# A Minibinder for a NUDIX Domain-Containing Protein

The target is a NUDIX domain-containing protein from Nonomuraea.

Target sequence: MANHRDSVQRVGAYAICINEEAAILLSRFAEPDCRWGPPGGGVEHGEHPADGVVREVHEETGYRVKVVRLLGVHSNVWHSPDAEVHATNLLYEVAVVGGCLQNETGGSSDQAAWVSLAELPERRHTELLDVGLDLFRCSPPEGRIDVTA

Starting binder sequence: SYNFNEEALSKLLDGLKASKKKKTDLSPSSKRAYESFIEFLEQILAEQKKNKKKIKKETFKHYKKQIRAHFAMIKAAADPELADAYNELISSQ

A model of the two together, with the target as the first chain:
Amino acid sequence: MANHRDSVQRVGAYAICINEEAAILLSRFAEPDCRWGPPGGGVEHGEHPADGVVREVHEETGYRVKVVRLLGVHSNVWHSPDAEVHATNLLYEVAVVGGCLQNETGGSSDQAAWVSLAELPERRHTELLDVGLDLFRCSPPEGRIDVTA
Amino acid sequence: SYNFNEEALSKLLDGLKASKKKKTDLSPSSKRAYESFIEFLEQILAEQKKNKKKIKKETFKHYKKQIRAHFAMIKAAADPELADAYNELISSQ
């Protein structure tokens, strides 16, 4: 899987929001991807990642949230039509403080839902979600699942 | 100041280890989920026994959220002994 084009760096911020019924708030990438993942997206220029995750959760799910804690960092490489992207993704635990569940229209996601954690193995989902769940459940002190720096 | 019932913790741990051992067809991800849960509970039990200190309310609430997530991901609700031990553990205040 060699990359023959330039790569770019991007910072993302994503939310892990688990309620008292062990369901997690997720959004689904619009066609053609269709994978479920934590709501979130690219941090804008000059934007703090904690503000970015709050903005993205609202856009994708309709909820207003507050940040509870930083869980850690995920690093991955993916391809867009224009570039190979090296994403540094910050994962935050968040809690709902208002709003109501609504699907995004006209954006990168097309559905939002509370999904039981027990159902996740049966749904197409992102690696980022698996990493976020591990970070949430294990609270590693360096915010990384597999390697200490 | 809050603590988990250590008898309930030990009972759930023993049950999880026995359940994992009996299940011959667990996927690699399911085995990892069992291992992760066991490791987490062992950490809590060890910290509680060693320090003799009560856990702060916010930490206790957070551990309960983590325990609920772990339990949900191994789908142990159908096992009556695991469910009983879990419910005893999670209902403590």
């Amino acid at each position: 899987m060699a990359n023959h084009r330039d790569s770019v760096q991007r910072v993302g911020a994503y939310a892990i929001c688990i309620n008292e019924e062990a369901a997690i708030l997720l959004s689904r990438f619009a066609e053609p991807d269709c994978r479920w993942g934590p709501p979130g997206g690219g941090v804008e220029h000059g934007e703090h990642p904690a503000d970015g995750v709050v903005r993205e959760v609202h856009e994708e799910t309709g909820y207003r949230v507050k940040v509870v804690r930083l869980l850690g960092v995920h690093s991955n490489v993916w391809h867009s039509p224009d570039a190979e992207v090296h994403a540094t993704n910050l994962l935050y635990e968040v809690a709902v403080v208002g709003g109501c569940l609504q699907n995004e229209t006209g954006g990168s996601s097309d559905q939002a839902a509370w999904v039981s954690l027990a159902e996740l193995p049966e749904r197409r989902h992102t690696e980022l979600l698996d990493v976020g769940l591990d970070l949430f459940r294990c609270s590693p002190p360096e915010g990384r699942i597999d390697v200490t720096a | 100041s809050y603590n988990f019932n250590e008898e309930a913790l030990s009972k759930l741990l023993d049950g999880l280890k026995a359940s994992k051992k009996k299940k011959t067809d667990l996927s690699p991800s399911s085995k990892r989920a069992y291992e992760s849960f066991i490791e987490f509970l062992e950490q809590i039990l060890a910290e509680q026994k060693k320090n003799k200190k009560k856990i702060k309310k916010e930490t206790f609430k957070h551990y309960k959220k983590q325990i609920r997530a772990h339990f949900a991901m191994i789908k142990a609700a159908a096992d009556p002994e695991l469910a009983d031990a879990y419910n005893e553990l999670i209902s403590s205040q």

Every structure and every binding outcome described here is computed, not measured in a laboratory.

## Step 1

Q: Would R32M and K65L together leave the binder holding the target any differently from the baseline, here the starting design?

A: Yes, more weakly, by prediction, so the starting design remains the baseline. In the baseline, K65 on helix 3 forms a salt bridge with the target's E93. L65 instead rests against the target's I18 and F136. R32, on helix 2, has no steady contact before or after its change to M. A plausible reading is that the new greasy contact doesn't repay the lost charge pair.

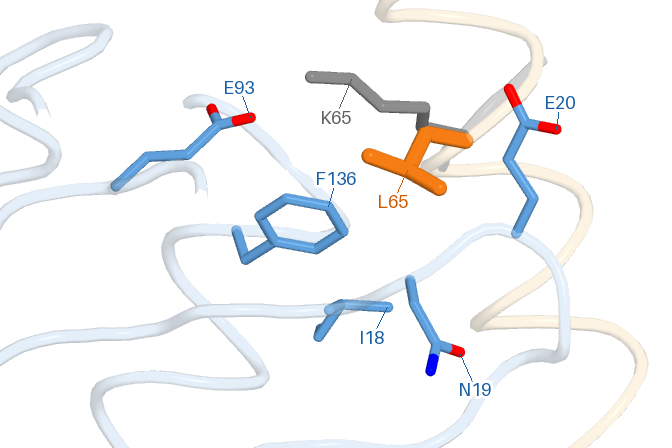
Edit K65L near the target's I18, N19, E20, E93 and F136, with the old side chain in gray, the new one in orange and the target's residues in blue. Here and below, any dashes link polar atoms that lie close in one sampled model; the text follows the consensus of the predictions, so the two can differ.

## Step 2

Q: Assuming a variant with F40Y, K65R, R68F and H70R were built, would it beat the baseline at binding the target?

A: Probably not; it is predicted to fall far short, and the baseline stands. Three of these positions work on helix 3: K65 pairs with the target's E93, R68 pairs with its E20, and H70 hydrogen-bonds to the backbone of R137 while lying against it. F40, on helix 2, only grazes R137. The model finds no trustworthy placement for the variant, so its new contacts are unknown. R68F certainly removes the charge that E20 was paired with, which may contribute.

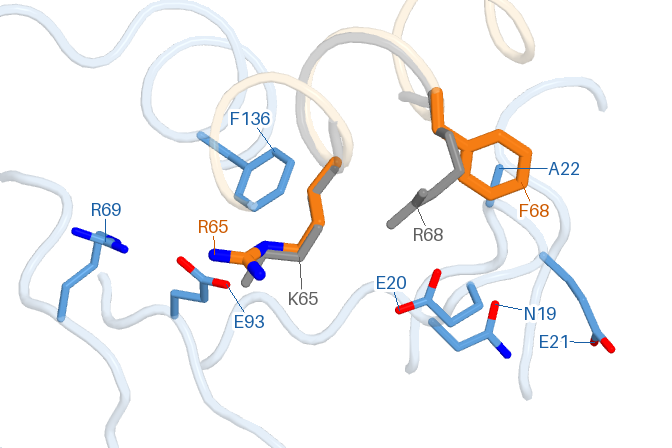
Edits K65R and R68F, with the variant superposed on the earlier design's pose, near the target's E20, E93 and F136.

## Step 3

Q: I need a binder at least as good as the baseline. Does the variant with H62Q, R68H, H70Y and K75Y clear that bar?

A: No, it is predicted to fall far short, and the baseline is unchanged. On helix 3, H62 lies against the target's R69, R68 pairs with E20, and H70 holds R137. In the loop that follows, K75 forms a salt bridge with E122 and hydrogen-bonds to the backbone of A118. No reliable pose emerges for the variant. One likely cost is K75Y, since tyrosine has no positive charge to offer E122.

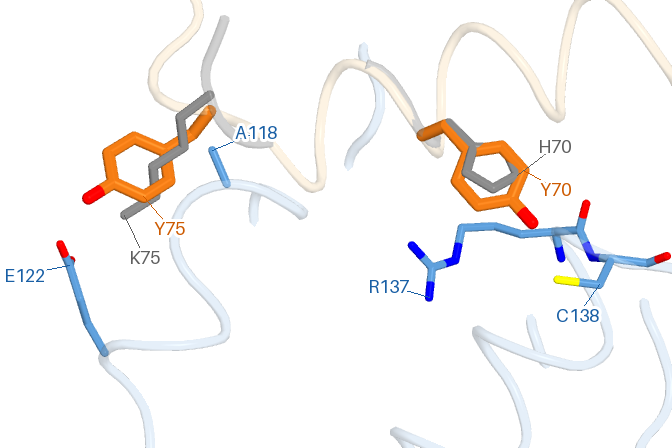
Edits K75Y and H70Y, with the variant superposed on the earlier design's pose, near the target's A118, E122, R137 and C138.

## Step 4

Q: Classify the effect of S29V, S36N and Q66H on interface affinity: enhancing, neutral or detrimental?

A: Enhancing, by prediction, and this variant becomes the baseline. The whole binder shifts on the target. On helix 2, V29 now meets D134, where S29 met nothing steadily. N36 hydrogen-bonds to S139 and to the backbone of R137, where S36 merely brushed C138. On helix 3, Q66 gives up its bonds around F136, R137 and S139, while H66 bonds to E93 and rests on F136. K65 loses its E93 salt bridge and moves beside N19. The gain probably owes something to asparagine's polar side chain, but the three edits can't be separated.

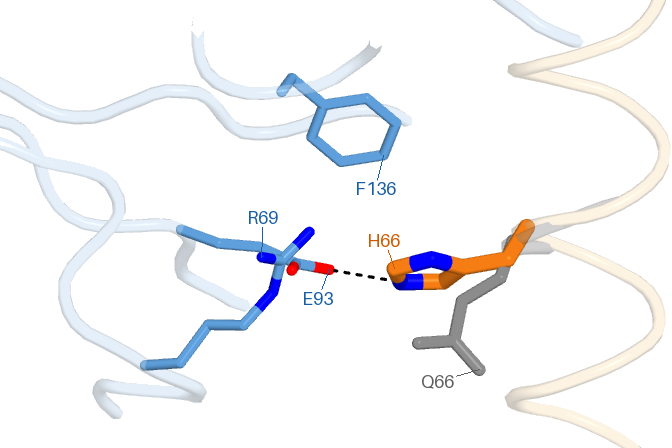
Edit Q66H, with the old binder superposed on the new pose, near the target's R69, E93 and F136.

## Step 5

Q: Could you give me your best estimate of whether N36Y, H62A and H70W strengthen, weaken or preserve binding to the target?

A: They weaken it greatly, by this computed estimate, and the baseline holds. N36 has been bonding to S139 and the backbone of R137, and H70 has been lying against F136 and R137. H62 now only skims the target's V68 and E93, so it had less to lose. The variant has no dependable pose. Tyrosine and tryptophan are much bulkier than the residues they replace, and crowding is a reasonable suspicion.

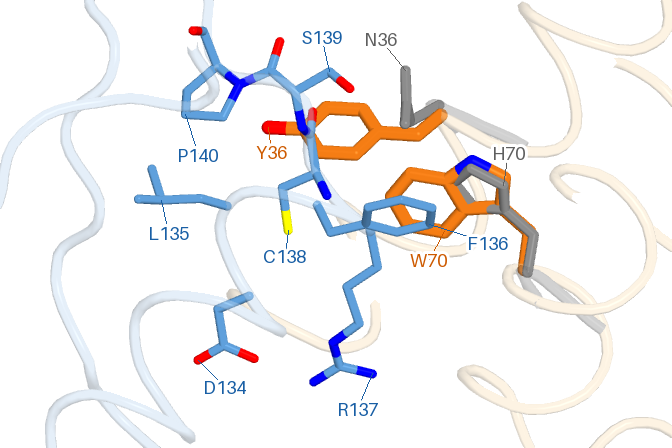
Edits N36Y and H70W, with the variant superposed on the earlier design's pose, near the target's F136, R137, C138 and S139.

## Step 6

Q: Would S30Y, A72I and M73W leave the binder binding the target any differently from the baseline?

A: Yes, far more weakly, the model predicts, so nothing carries forward. M73 on helix 3 nestles among the target's L117, L133, F136 and R137, and its neighbor A72 touches L117. S30, on helix 2, scarcely meets R137. All three replacements are larger, and the model can't place the result with confidence. Perhaps this close-fitting surface has little room for added bulk, though the trial can't say which edit matters most.

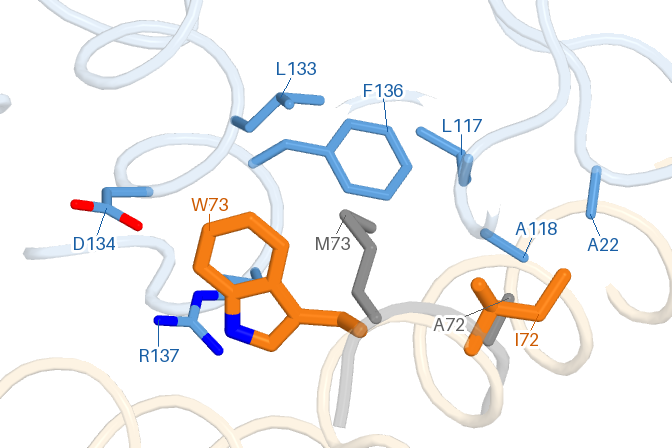
Edits M73W and A72I, with the variant superposed on the earlier design's pose, near the target's L117, L133, F136 and R137.

## Step 7

Q: Assuming a variant with R32M and K65L were built, would it beat the baseline at binding the target?

A: Most likely, yes; it is predicted to bind better and becomes the baseline. This is the pair from step 1, now tried in the shifted pose. There K65 no longer has its salt bridge with E93 and simply sits against N19 and E20. L65 reaches I18 and N19 instead, and M32 keeps the contact R32 had with C138. With no charge pair left to sacrifice, a greasy side chain beside I18 plausibly becomes the better choice.

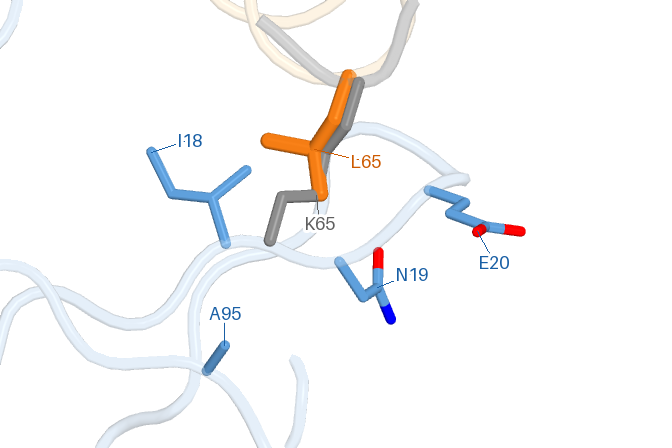
Edit K65L near the target's I18, N19, E20 and A95.

## Step 8

Q: I need a binder at least as good as the baseline. Does the variant with K56E, R68F, H70K and A85L clear that bar?

A: No, it is predicted to fall far short, and the baseline stays. K70 only grazes F136 and R137, where H70 had rested firmly on R137. N36, though unedited, loses its bond to the backbone of R137. F68 touches E20 and the target's A22 as lightly as R68 did, and positions 56 and 85 meet nothing steadily. Lysine's positive charge suits the neighborhood of R137 poorly, but these modest contact changes don't fully explain so large a drop.

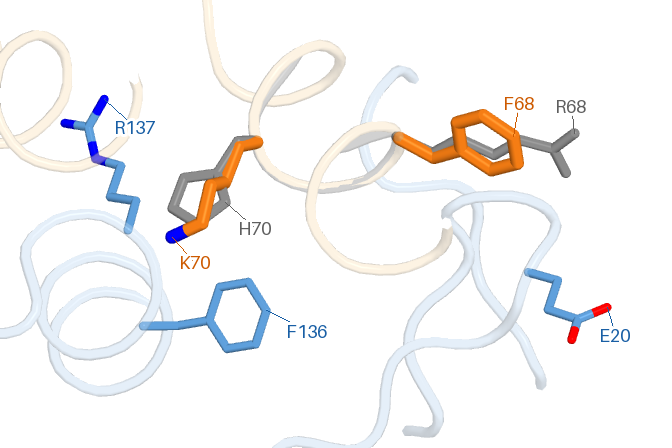
Edits H70K and R68F near the target's E20, F136 and R137.

## Step 9

Q: Classify the effect of V29I, A76P and A77L on interface affinity: enhancing, neutral or detrimental?

A: Detrimental, and by a wide margin, in the model's prediction; the baseline is kept. V29 on helix 2 sits against D134 and the target's I145. A76 and A77 lie in a loop without steady target contact. The variant's placement can't be trusted, so the contacts don't reveal the cause. Isoleucine is only slightly larger than valine, which makes it hard to blame V29I alone.

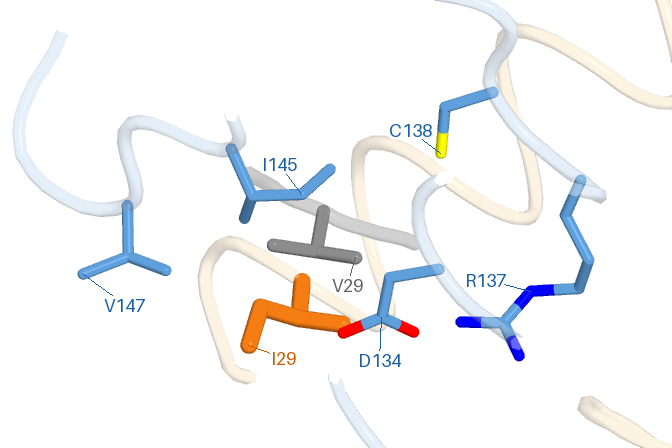
Edit V29I near the target's D134, R137, C138 and I145.

## Step 10

Q: Could you give me your best estimate of whether V29R, S30A and K61R strengthen, weaken or preserve binding to the target?

A: They weaken it greatly, by this computed estimate, and the baseline survives. Two salt bridges do appear, R29 with D134 and R61 with E20. Yet R29 also lies near the target's R137, a like charge, and V29's contact with I145 is gone. A33 and N36 both lose their hold on R137, while S30 had little contact to give up. Repulsion between the two arginines may outweigh the new pairings.

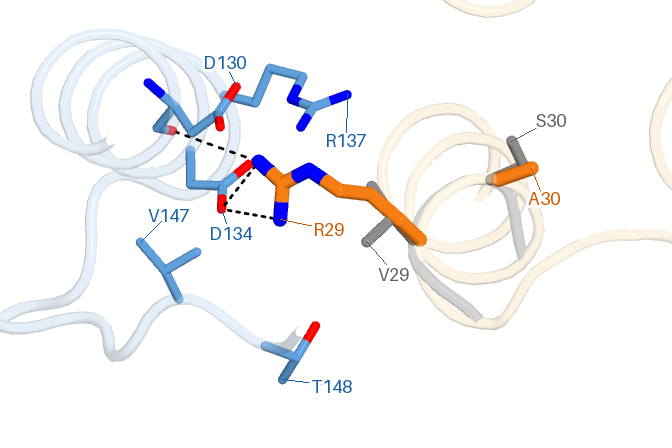
Edits V29R and S30A, with the old binder superposed on the new pose, near the target's D130, D134, R137 and V147.

## Step 11

Q: Would N36S, H70D and M73K leave the binder binding the target any differently from the baseline?

A: Yes, far more weakly, by prediction, so the baseline is untouched. N36 bonds to S139 and the backbone of R137, H70 rests on R137, and M73 fills the space among L117, L133, F136 and R137. The variant yields no confident placement. M73K is a natural suspect, because it puts a positive charge among greasy residues and close to an arginine.

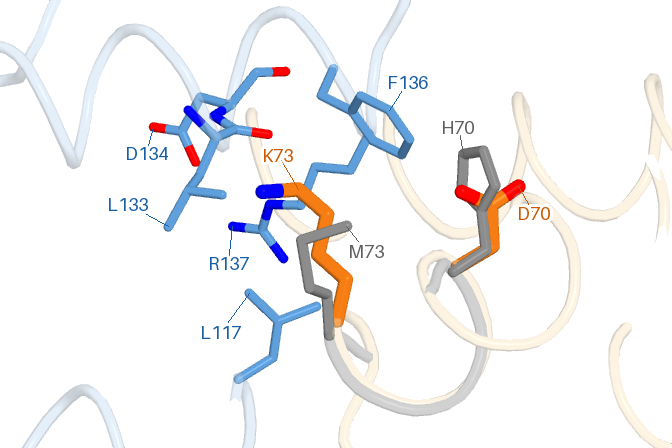
Edits M73K and H70D, with the variant superposed on the earlier design's pose, near the target's L117, L133, F136 and R137.

## Step 12

Q: Assuming a variant with S30A, L65W, R68K and M73F were built, would it beat the baseline at binding the target?

A: Probably not; it is predicted to fall far short, and the baseline remains. L65 sits on I18 and N19, and M73 on the L117, L133, F136 and R137 surface. R68 and S30 make only faint contacts. No pose is reliable enough to show what replaces them. Both W65 and F73 put rigid aromatic rings where flexible side chains had fitted, a possible source of trouble.

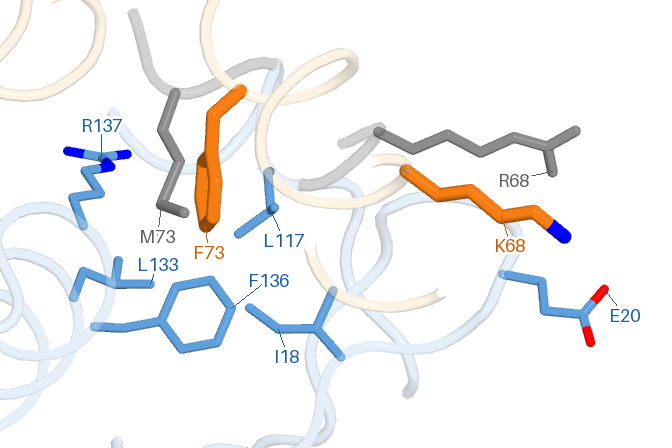
Edits M73F and R68K near the target's E20, L117, L133, F136 and R137.

## Step 13

Q: I need a binder at least as good as the baseline. Does the variant with L16V, H70K and M73L clear that bar?

A: Yes, it is predicted to match it, but without a gain the baseline isn't replaced. L73 keeps all four of M73's contacts, and its backbone adds a hydrogen bond to R137. K70 bonds to the backbone of F136 but sits near R69, another positive charge, and N36 loses its bond to the backbone of R137. Position 16 has no steady contact either way. The gains and losses may simply cancel.

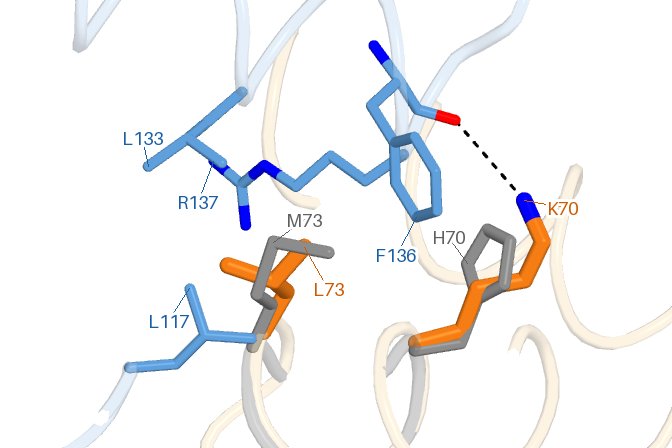
Edits M73L and H70K near the target's L117, L133, F136 and R137.

## Step 14

Q: Classify the effect of M32K and L65F on interface affinity: enhancing, neutral or detrimental?

A: Detrimental, strongly so by prediction, and the baseline stands. M32 on helix 2 rests on C138, and L65 on helix 3 covers I18 and N19. The variant has no trustworthy pose. Lysine swaps a greasy side chain for a charged one, and phenylalanine is bulkier than leucine; either could hurt, and the pair can't be untangled.

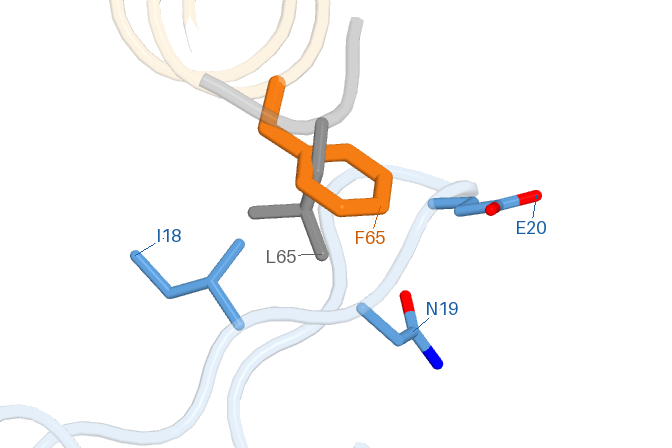
Edit L65F near the target's I18, N19 and E20.

## Step 15

Q: Could you give me your best estimate of whether S30P, A33F and H66E strengthen, weaken or preserve binding to the target?

A: They weaken it greatly, by this computed estimate, and the baseline holds. A33 lies against R137, while H66 bonds to E93 and rests on F136. S30 barely meets R137. The variant can't be placed confidently. H66E would set a negative charge opposite the negative E93, and proline tends to disrupt a helix, so there is more than one likely culprit.

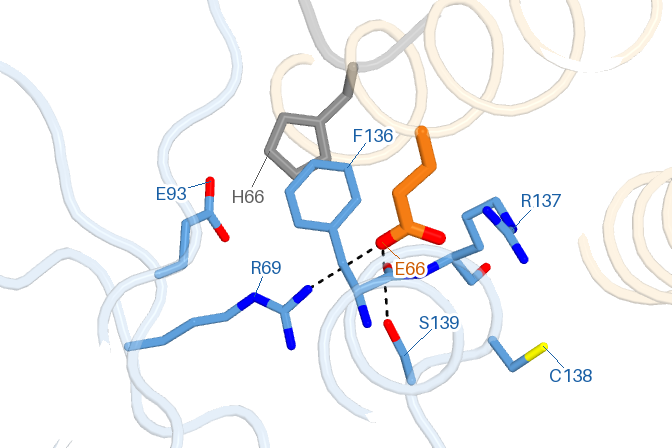
Edit H66E near the target's R69, E93, F136 and R137.

## Step 16

Q: Would M32Q, H70K and M73L leave the binder binding the target any differently from the baseline?

A: No, essentially no differently, the model predicts, so the baseline stays put. Q32 still touches C138, and L73 again keeps M73's contacts while its backbone bonds to R137. Against that, K70 leaves R137 and lies near the like-charged R69, and N36 loses its bond to S139. As in step 13, a fair inference is that losses offset gains.

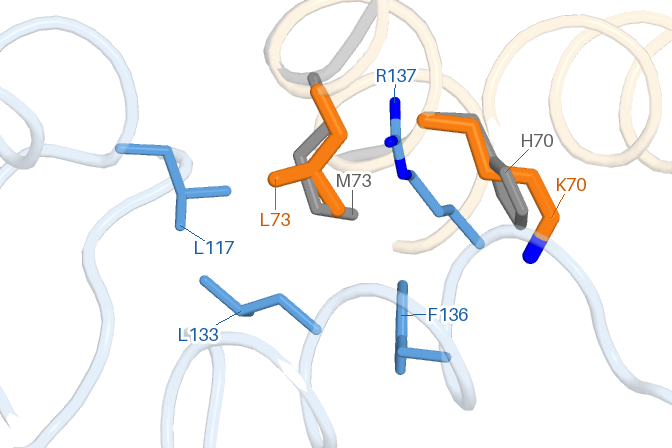
Edits M73L and H70K near the target's L117, L133, F136 and R137.

## Step 17

Q: Assuming a variant with A18E, S30D, I44V and M73L were built, would it beat the baseline at binding the target?

A: Most likely, yes; it is predicted to bind better and becomes the baseline. D30 forms a salt bridge with R137, which S30 had barely touched. L73 keeps M73's contacts and adds its backbone bond to R137, and H70, left as histidine, now also meets F136. Positions 18 and 44 have no steady contact. Opposite charges at D30 and R137 offer a sensible explanation, though the edits came together.

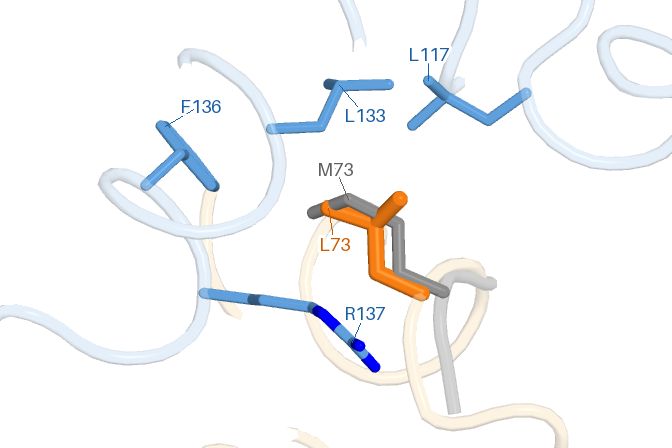
Edit M73L near the target's L117, L133, F136 and R137.

The step 17 design is the best overall, predicted to bind far better than the starting design.

Final binder sequence: SYNFNEEALSKLLDGLKESKKKKTDLSPVDKMAYENFIEFLEQVLAEQKKNKKKIKKETFKHYKLHIRAHFALIKAAADPELADAYNELISSQ

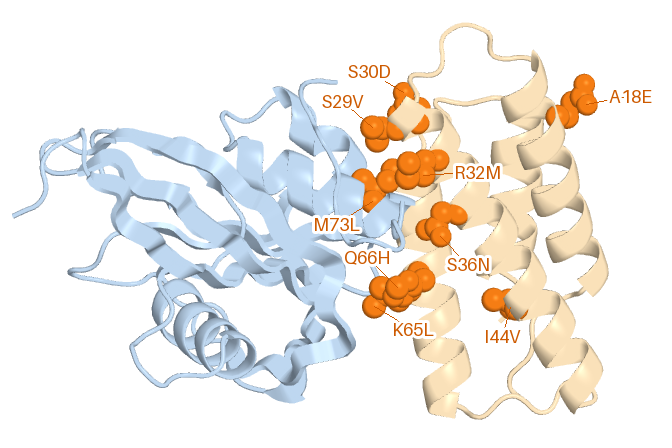
The whole final complex, with the target in pale blue, the binder in pale orange and the side chains that differ from the start as orange spheres.

## What this target wants from a binder

The predictions favor two neighboring helices gathered around the target's R137. On helix 2, position 36 suits asparagine, which bonds to S139 and the backbone of R137. Position 30 appears to welcome a negative charge facing R137, position 29 a small greasy side chain, and position 33 a small one. Position 32 accepts methionine or, at no clear cost, glutamine.

On helix 3, position 73 wants a flexible greasy side chain, leucine or methionine, against L117, L133 and F136. Position 65 favors leucine beside I18, but only in the shifted pose; in the original pose, lysine paired with E93 looked better. Histidine serves at 66, near E93 and F136, and at 70, near F136 and R137. Lysine at 70 came out even twice, alongside M73L, and far worse once in other company.

What the predictions warn against is positive charge near R137 and R69, negative charge facing E93, and large aromatic rings at 36, 65 and 73. Most of these warnings come from edits made in groups, so they are leads to test one at a time, not settled rules.